# Side-chain swaps in a minibinder against a bacterial outer membrane protein

The target is a bacterial outer membrane protein beta-barrel domain-containing protein.

Target sequence: MKKLLLSAVIAVFTMINLNAQESRFGLKAGADFASMKFKAEGENLSTSETGFYIGAFAEIGISENFIFQLEVLYVSIEDFDQIAIPLMAKFPVSEEFDVLVGPALGILLDSEEGMKSLNFGLEAGIAYDISEDFFIEARYNLGLANLLEDAPSDYSVKLSGFFAGIGYKF

Starting binder sequence: SVRKAYDEVAGLPGLSDDELEFLSIAEPNLDKKASFKTYSKMFVLAVEAFSKSQEKLFAVMVRAQNQ

Folding the sequences together gives this model.
């Protein structure tokens, strides 16, 4: 485990150094249309809330048609805040249009007793450049972690969300 | 209704501490949508209940999610 983690860190650092001139940084913000799904034996419960996200990201050009994008976002829903860290593979499919996919980690800042603080999921989305520096985006995060601490069989709490927003690249 | 489901549970004898706490959290939210935080706490308490009222607690939550 430690050797694999160290290897991954070294690989990312190496890619950054090899592609320094292909790096861009940016800020983005938007709406989070979040959904929480509760499962308990024969019951399926779902509730939704709208919040916002704001944060920063780095694009690291790996090749002409593959960009790695690391993001750190503050995601705020009433009394349910988190820090999200998407790790995205970004593929330019045209001059203005990108498709993104990757894992995303979440650190829940306001988790209740009986709920875990670490979330993870798979995220996919699109981005469209509206100018040289501005873009719009839409993302879907499929939460895979069971946030229920000490969960009995057939009991789960999972968090998912749809994100839509605007970004600026420096 | 959410009120009817709540009243059915609240009228049960021998409610546990978790069930009583569920009711205290649910009661102010009978006429409005609960936040993620509140709904999650209600779910945790319902999961931890070891009484004949557990299904009724989930019924309150089902109706609450639909308002």
């Amino acid at each position: 485990m430690k050797k694999l983690l160290l290897s991954a860190v070294i690989a990312v650092f190496t890619m950054i150094n090899l592609n320094a001139q292909e790096s861009r940084f940016g800020l983005k913000a938007g709406a989070d249309f979040a959904s929480m799904k509760f499962k308990a034996e024969g019951e399926n419960l779902s509730t939704s809330e709208t919040g916002f996200y704001i944060g920063a990201f780095a694009e690291i050009g790996i090749s002409e048609n593959f960009i790695f994008q690391l993001e750190v976002l503050y995601v705020s829903i009433e009394d349910f805040d988190q820090i999200a860290i998407p790790l995205m593979a970004k593929f330019p499919v045209s001059e203005e249009f990108d498709v993104l996919v990757g894992p995303a980690l979440g650190i829940l800042l306001d988790s209740e007793e009986g709920m875990k603080s670490l979330n993870f999921g798979l995220e996919a989305g699109i981005a469209y450049d509206i100018s040289e520096d501005f873009f719009i985006e839409a993302r879907y995060n499929l939460g895979l972690a069971n946030l229920l601490e000490d969960a009995p069989s057939d009991y789960s709490v999972k968090l998912s969300g749809f994100f839509a927003g605007i970004g600026y690249k420096f | 209704s959410v009120r009817k489901a709540y009243d059915e549970v609240a009228g049960l004898p021998g409610l546990s501490d978790d069930e009583l706490e569920f009711l205290s959290i649910a009661e102010p939210n009978l006429d409005k949508k609960a936040s993620f935080k509140t709904y999650s706490k209600m779910f945790v308490l319902a999961v931890e209940a070891f009484s004949k009222s557990q299904e009724k607690l989930f019924a309150v939550m089902v109706r609450a999610q639909n308002q």

All structures and outcomes here are computed predictions, not measurements.

## 1. Val62Ile

This swap enlarges Val62 in binder helix 4, whose contacts are unknown because the starting design cannot be placed reliably on the target. In our computational screen, Val62Ile is predicted to leave binding about unchanged. The variant has no dependable placement either, so an extra methylene here seems too little to anchor it. The starting design remains the incumbent, the best design so far.

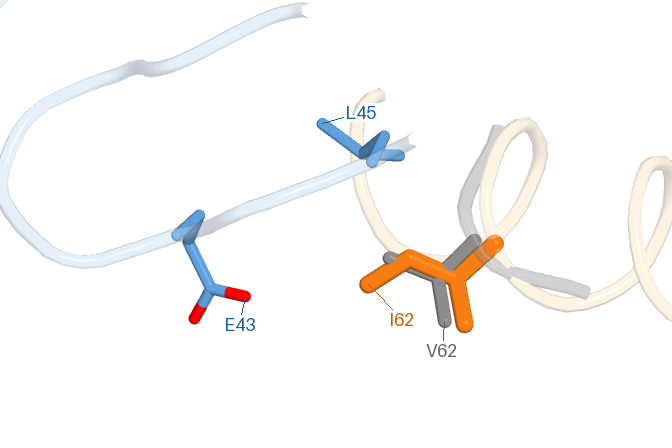
Val62Ile, with the old side chain in gray, the new one in orange, and target Glu43 and Leu45 in blue. Here and below, any dashes link polar atoms that lie close in one sampled model; only those that persist from model to model count as bonds in the text.

## 2. Glu48Arg/Phe50Pro

Binder Glu48 in helix 3 reverses charge and loop residue Phe50 becomes proline; neither has known contacts. The variant's predicted binding far outperforms the incumbent's, and both swaps carry forward.

The binder now docks in a defined way, with Arg48 grazing target Glu113 and Pro50 making no lasting contact. Arginine may suit that acidic target loop better than glutamate, and proline may stiffen the turn before helix 4, but their contributions cannot be separated.

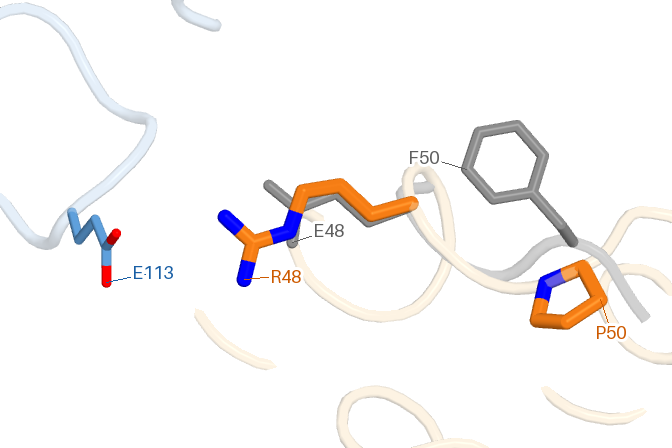
Glu48Arg/Phe50Pro, shown with target Glu113.

## 3. Phe36Glu/Lys37Ile

Both swaps fall in binder helix 3. Phe36 nestles among target Ala34, Ser35, Met36, Thr47, Ser48, Glu49, Ile77, Phe80 and Leu159, while Lys37 lies against target Asp79 and forms a salt bridge with Glu112. The double substitution sharply reduces predicted affinity and is dropped.

The model no longer settles on a docking position. A likely cause is the carboxylate placed in a largely nonpolar patch beside target Glu49, though losing the salt bridge may also matter.

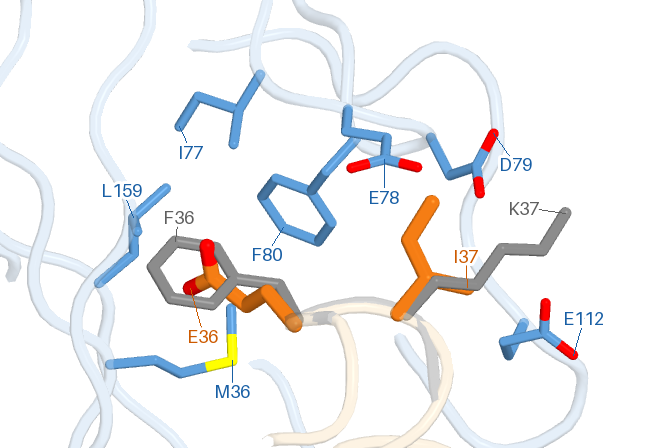
Phe36Glu/Lys37Ile laid onto the earlier design's pose, with target Met36, Ile77, Asp79, Phe80, Glu112 and Leu159.

## 4. Pro28Lys/Tyr39Trp

Binder Pro28 in helix 2 has no regular target partner, and Tyr39 in helix 3 rests on target Phe38 and Thr47. A quick computational pass suggests that the pair helps binding, and it becomes the incumbent.

Trp39 keeps those contacts and reaches target Leu45, while Lys28 stays off the interface. Binder Glu55 also comes near the like-charged target Glu43. The gain could reflect the broader ring, the removal of a proline from a helix, or both.

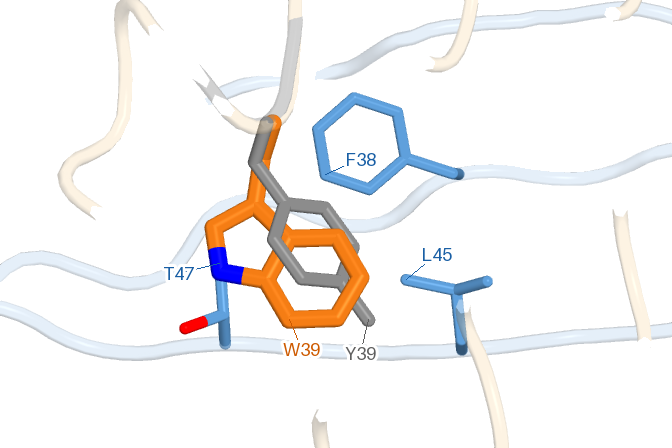
Tyr39Trp with target Phe38, Leu45 and Thr47.

## 5. Ser35His/Ser40Tyr

Binder Ser35, in a loop, brushes target Glu49 and Glu78, and Ser40 in helix 3 touches target Met115. The screen predicts essentially unchanged binding, so the incumbent stays.

His35 hydrogen-bonds to target Glu49. Tyr40 meets target Glu112, Met115, Leu148 and Val157 and bonds to the backbone of Gly114 and Met115. However, binder Lys41 and Val44 lose their hold on that same target loop, so the new contacts may merely replace old ones.

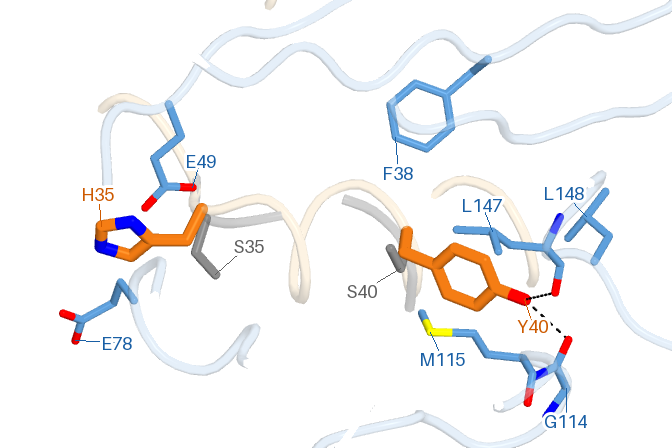
Ser35His/Ser40Tyr with target Phe38, Glu49, Glu78, Gly114, Met115 and Leu148.

## 6. Phe36Tyr/Phe58Ile

Binder Phe36, seated by target Met36, Ile77 and Phe80, gains a hydroxyl. Phe58 in helix 4, which touches target Ala40 and Tyr155, loses its ring. Modelled binding falls far short of the incumbent's, and neither swap is kept.

Tyr36 hydrogen-bonds to the backbone of target Ala34, Ser35 and Glu49 but loses Leu159. Ile58 trades target Tyr155 for Glu43. Burying a hydroxyl may cost more than its bonds repay, or the smaller residue at 58 may be responsible.

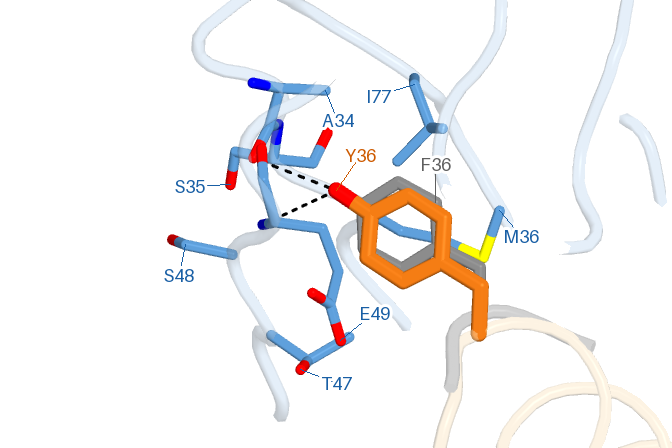
Phe36Tyr among target Ala34, Ser35, Met36, Thr47, Ser48, Glu49 and Ile77.

## 7. Asp18Leu

Binder Asp18 sits in helix 2 without a persistent target contact. The Asp18Leu substitution is roughly neutral for predicted affinity and is not retained. Leu18 finds no partner either, which probably explains the result. Some contacts elsewhere lapse at no evident net cost, including the hydrogen bond from binder Gln54 to target Tyr155.

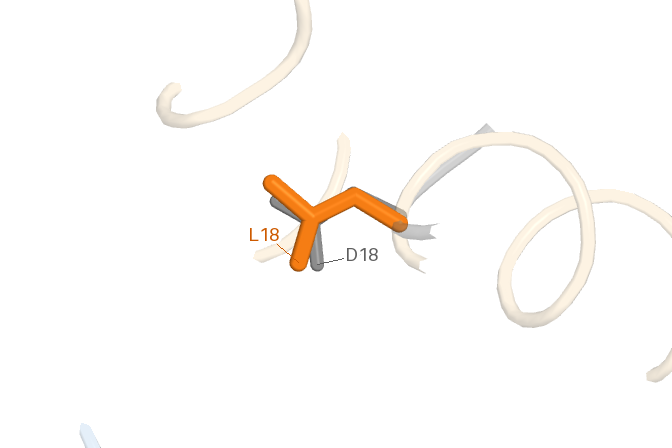
Asp18Leu, with no target residue close enough to draw.

## 8. Ser40Ile/Gln65His

Binder Ser40 touches target Met115, while Gln65 in helix 4 lies along target Leu45 and Ser46, bonding to the latter's backbone. On a quick computational pass, the pair seems binding-neutral, and the incumbent stands.

Ile40 adds target Met36, Phe38 and Phe80 to its neighbours, and His65 keeps the backbone bond while reaching target Thr47. Binder Val44 again loses target Met115, suggesting that bulk at position 40 displaces nearby packing.

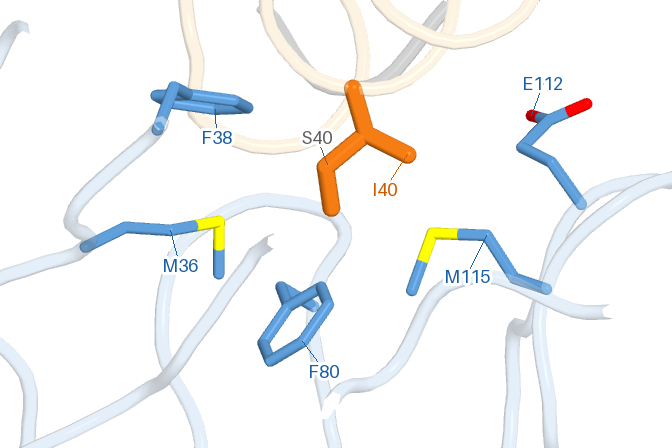
Ser40Ile with target Met36, Phe38, Phe80, Glu112 and Met115.

## 9. Phe36Ala/Lys41Arg

This variant removes the binder's Phe36 ring from its broad seat on the target strands and changes Lys41, a helix 3 residue touching target Glu112. In the screen, it is predicted to weaken binding greatly and is set aside.

Ala36 makes only a backbone hydrogen bond to target Glu49, and Arg41 skims target Glu112 and Glu113. The vacated nonpolar patch is the likelier cause, although neither swap is tested alone.

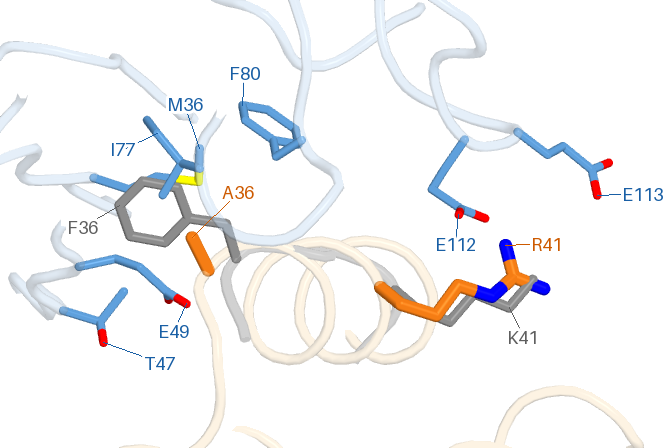
Phe36Ala/Lys41Arg with target Met36, Glu49, Ile77, Phe80, Glu112 and Glu113.

## 10. Ser35Asp/Phe58Ser

Binder Ser35 lightly touches target Glu49 and Glu78, and Phe58 leans on target Ala40 and Tyr155. The variant's computed binding underperforms the incumbent's by a wide margin, so it is discarded.

Asp35 puts a negative charge near target Glu78, Ser58 has no stable contact, and binder Lys37 leaves target Asp79. Charge repulsion and lost aromatic packing are both plausible causes.

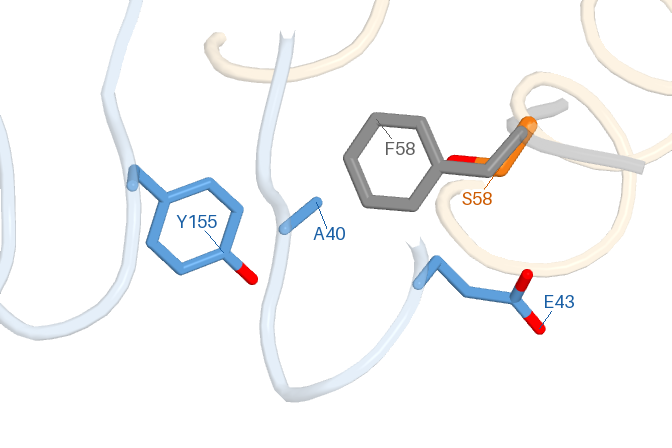
Phe58Ser with target Ala40, Glu43 and Tyr155.

## 11. Met61Thr

Binder Met61 in helix 4 makes only glancing contact with target Leu45. The substitution greatly reduces predicted affinity, and methionine stays.

Thr61 still grazes that leucine, though binder Gln65 loses contact with it. These small changes do not explain so large a drop. Threonine, being short and beta-branched, may destabilize the helix or the binder's internal packing.

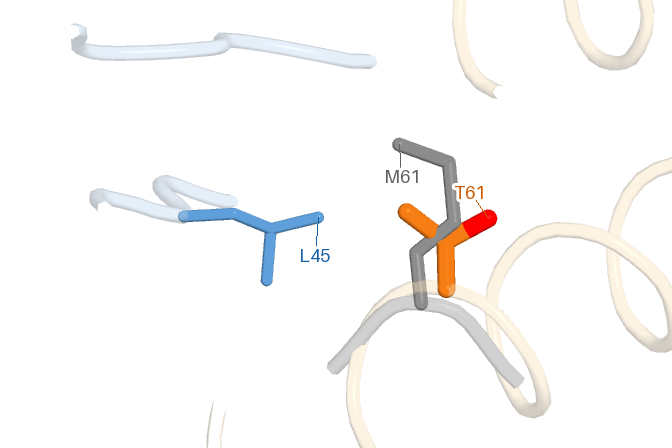
Met61Thr beside target Leu45.

## 12. Phe36Asp

Here binder Phe36, whose neighbours include target Met36, Ile77, Phe80 and Leu159, changes on its own. A quick computational pass indicates that Phe36Asp hurts binding severely, leaving the incumbent in place.

No reliable complex emerges, and this time the effect belongs to position 36 alone. A short, charged side chain presumably cannot cover the nonpolar patch and may be repelled by target Glu49.

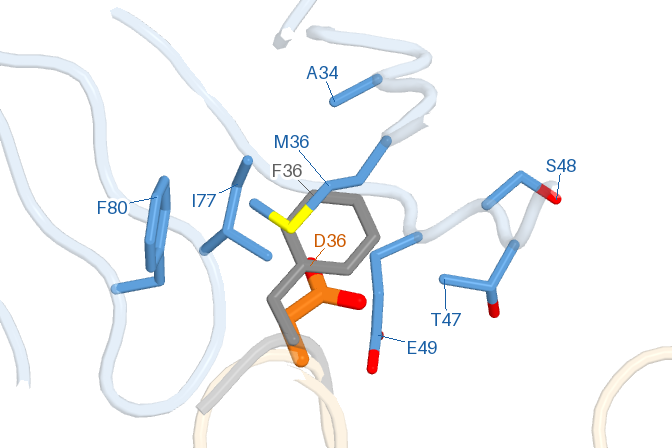
Phe36Asp laid onto the earlier design's pose, with target Ala34, Met36, Thr47, Glu49, Ile77 and Phe80.

## 13. Arg48Leu

Binder Arg48 in helix 3 just reaches target Glu113 and Gly114. Our screen predicts that Arg48Leu weakens binding, so arginine is retained.

Leu48 makes no sustained contact. Attraction to the acidic target loop probably helps even without tight packing, which suggests that arginine offers more than the mere absence of the original glutamate.

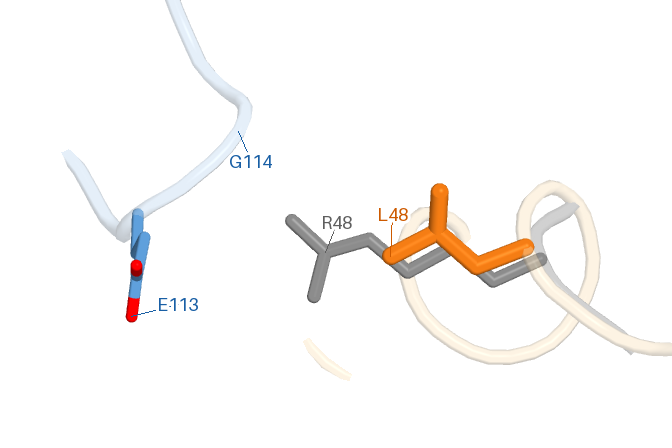
Arg48Leu with target Glu113 and Gly114.

## 14. Lys33Tyr/Ser40Tyr

Binder loop residue Lys33 hydrogen-bonds to the backbone of target Ser48, and Ser40 rests against target Met115. This variant underperforms the incumbent in predicted binding and is not kept.

Tyr33 loses its hold on the target. Tyr40 again bonds to the backbone of target Gly114 and Met115, while binder Lys41, Phe43 and Val44 shed contacts. Since Ser40Tyr is part of a neutral pair in variant 5, suspicion falls on the loss of Lys33, though that swap is not isolated.

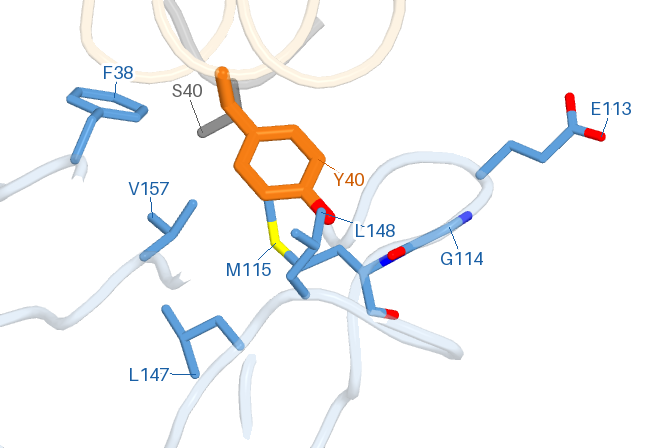
Ser40Tyr with target Phe38, Gly114, Met115, Leu148 and Val157.

## 15. Phe36Arg/Phe43Tyr

In binder helix 3, Phe36 covers the patch around target Met36 and Ile77, and Phe43 contacts target Phe38, Lys39, Ala40, Leu148 and Val157. The substitutions steeply reduce modelled affinity, and both are dropped.

The binder cannot be placed with confidence. With the glutamate and aspartate variants, this suggests that charge of either sign is unsuitable at position 36, although the hydroxyl on Tyr43 may contribute.

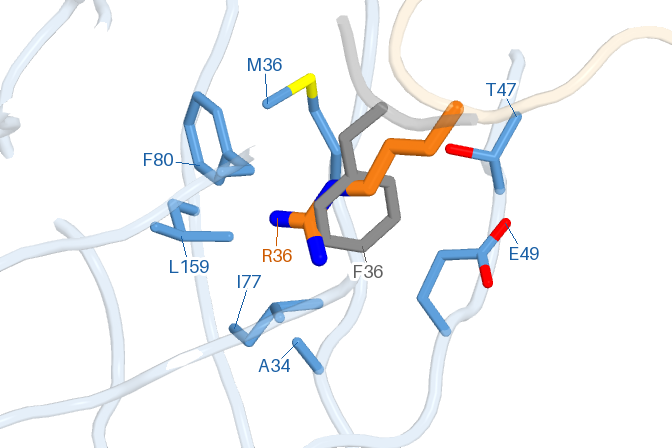
Phe36Arg with target Ala34, Met36, Thr47, Glu49, Ile77, Phe80 and Leu159.

## 16. Gln54Leu

Binder Gln54 in helix 4 hydrogen-bonds to target Tyr155. On a quick computational pass, Gln54Leu seems to help binding greatly, and the variant becomes the incumbent.

Leu54 itself has no consistent target contact. Instead, binder Arg48 and Lys52 gain salt bridges to target Glu113 and Glu41, respectively. Binder Glu55 leaves the like-charged target Glu43 and takes over the bond to Tyr155, while binder Trp39 and Phe43 give up some packing. Leucine may stabilize or shift helix 4 so that the surrounding charges pair more favorably.

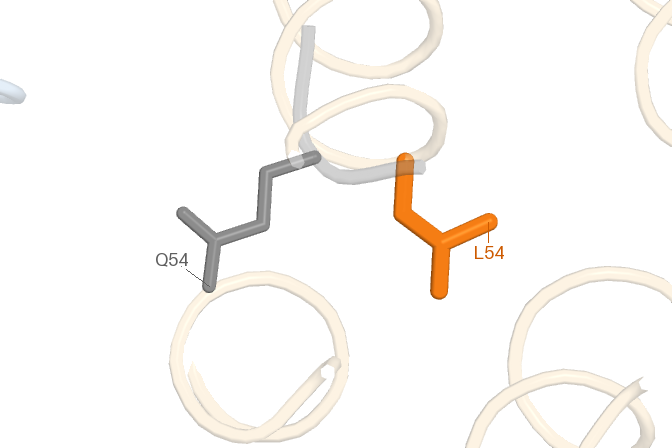
Gln54Leu, with the old binder laid onto the new pose and no target residue close enough to draw.

## 17. Leu20Lys/Trp39Tyr

Binder Leu20 in helix 2 has no lasting target contact. Trp39, now touching target Phe38 and Thr47, reverts to tyrosine. In our screen, the pair is predicted to strengthen binding, and both swaps carry forward.

Lys20 stays off the interface and Tyr39 keeps the same partners. Binder Val62 gains target Leu45, while binder Asn66 loses its bond to the backbone of target Ser46. The contacts do not clearly explain the gain, but tryptophan appears dispensable in this setting.

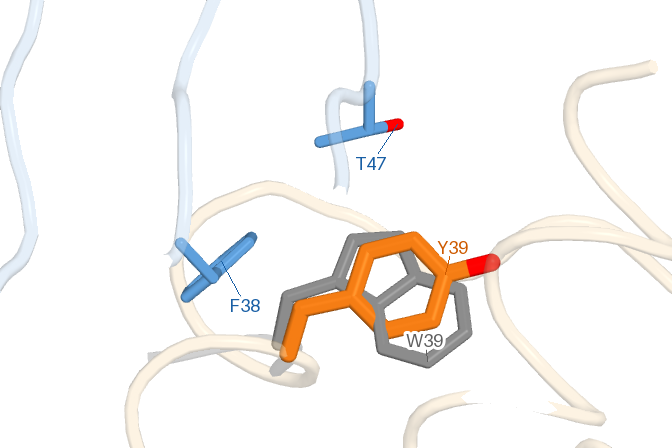
Trp39Tyr with target Phe38 and Thr47.

## The resulting design

Variant 17 is the overall best, with a confidently modelled interface and far better predicted binding than the start. It carries Leu20Lys/Pro28Lys/Glu48Arg/Phe50Pro/Gln54Leu.

Final binder sequence: SVRKAYDEVAGLPGLSDDEKEFLSIAEKNLDKKASFKTYSKMFVLAVRAPSKSLEKLFAVMVRAQNQ

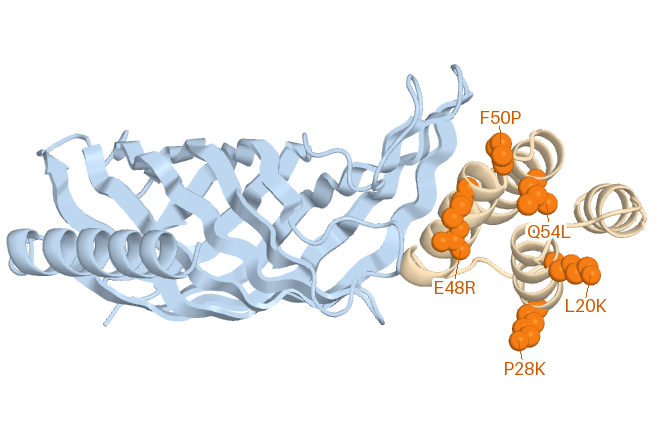
The whole final complex, with the target in pale blue, the binder in pale orange and side chains that differ from the start as orange spheres.

## What this target wants from a binder

The predictions favor an aromatic face on binder helix 3, laid against the target's strands. Phe36 is the clearest anchor, covering target Met36, Ile77, Phe80 and Leu159. Every variant replacing it fares far worse, although only aspartate is tested alone. Binder Tyr39 and Phe43 extend this face around target Phe38, with tryptophan also accepted at 39. From helix 4, Phe58, Ala59 and Val62 supply nonpolar packing on target Leu45.

Around this core, the models favor positive side chains facing the target's acids. Binder Lys37, Arg48, Lys52 and Arg63 pair with target Glu112, Glu113, Glu41 and Glu43, respectively, though only Arg48 is probed by a single swap. Hydrogen bonds from binder Lys33 to the target's Ser48 backbone and from binder Glu55 to target Tyr155 add to the rim.

Residues with little direct contact also matter: the predictions strongly prefer leucine to glutamine at binder position 54 and methionine to threonine at 61, perhaps because they position helix 4. They argue against charged or small residues at 36 and, less certainly, against an acid at 35 or the loss of Lys33 or Phe58. Variants with more bulk at 40 gain contacts there but no predicted affinity, so a new contact is best weighed against those it displaces.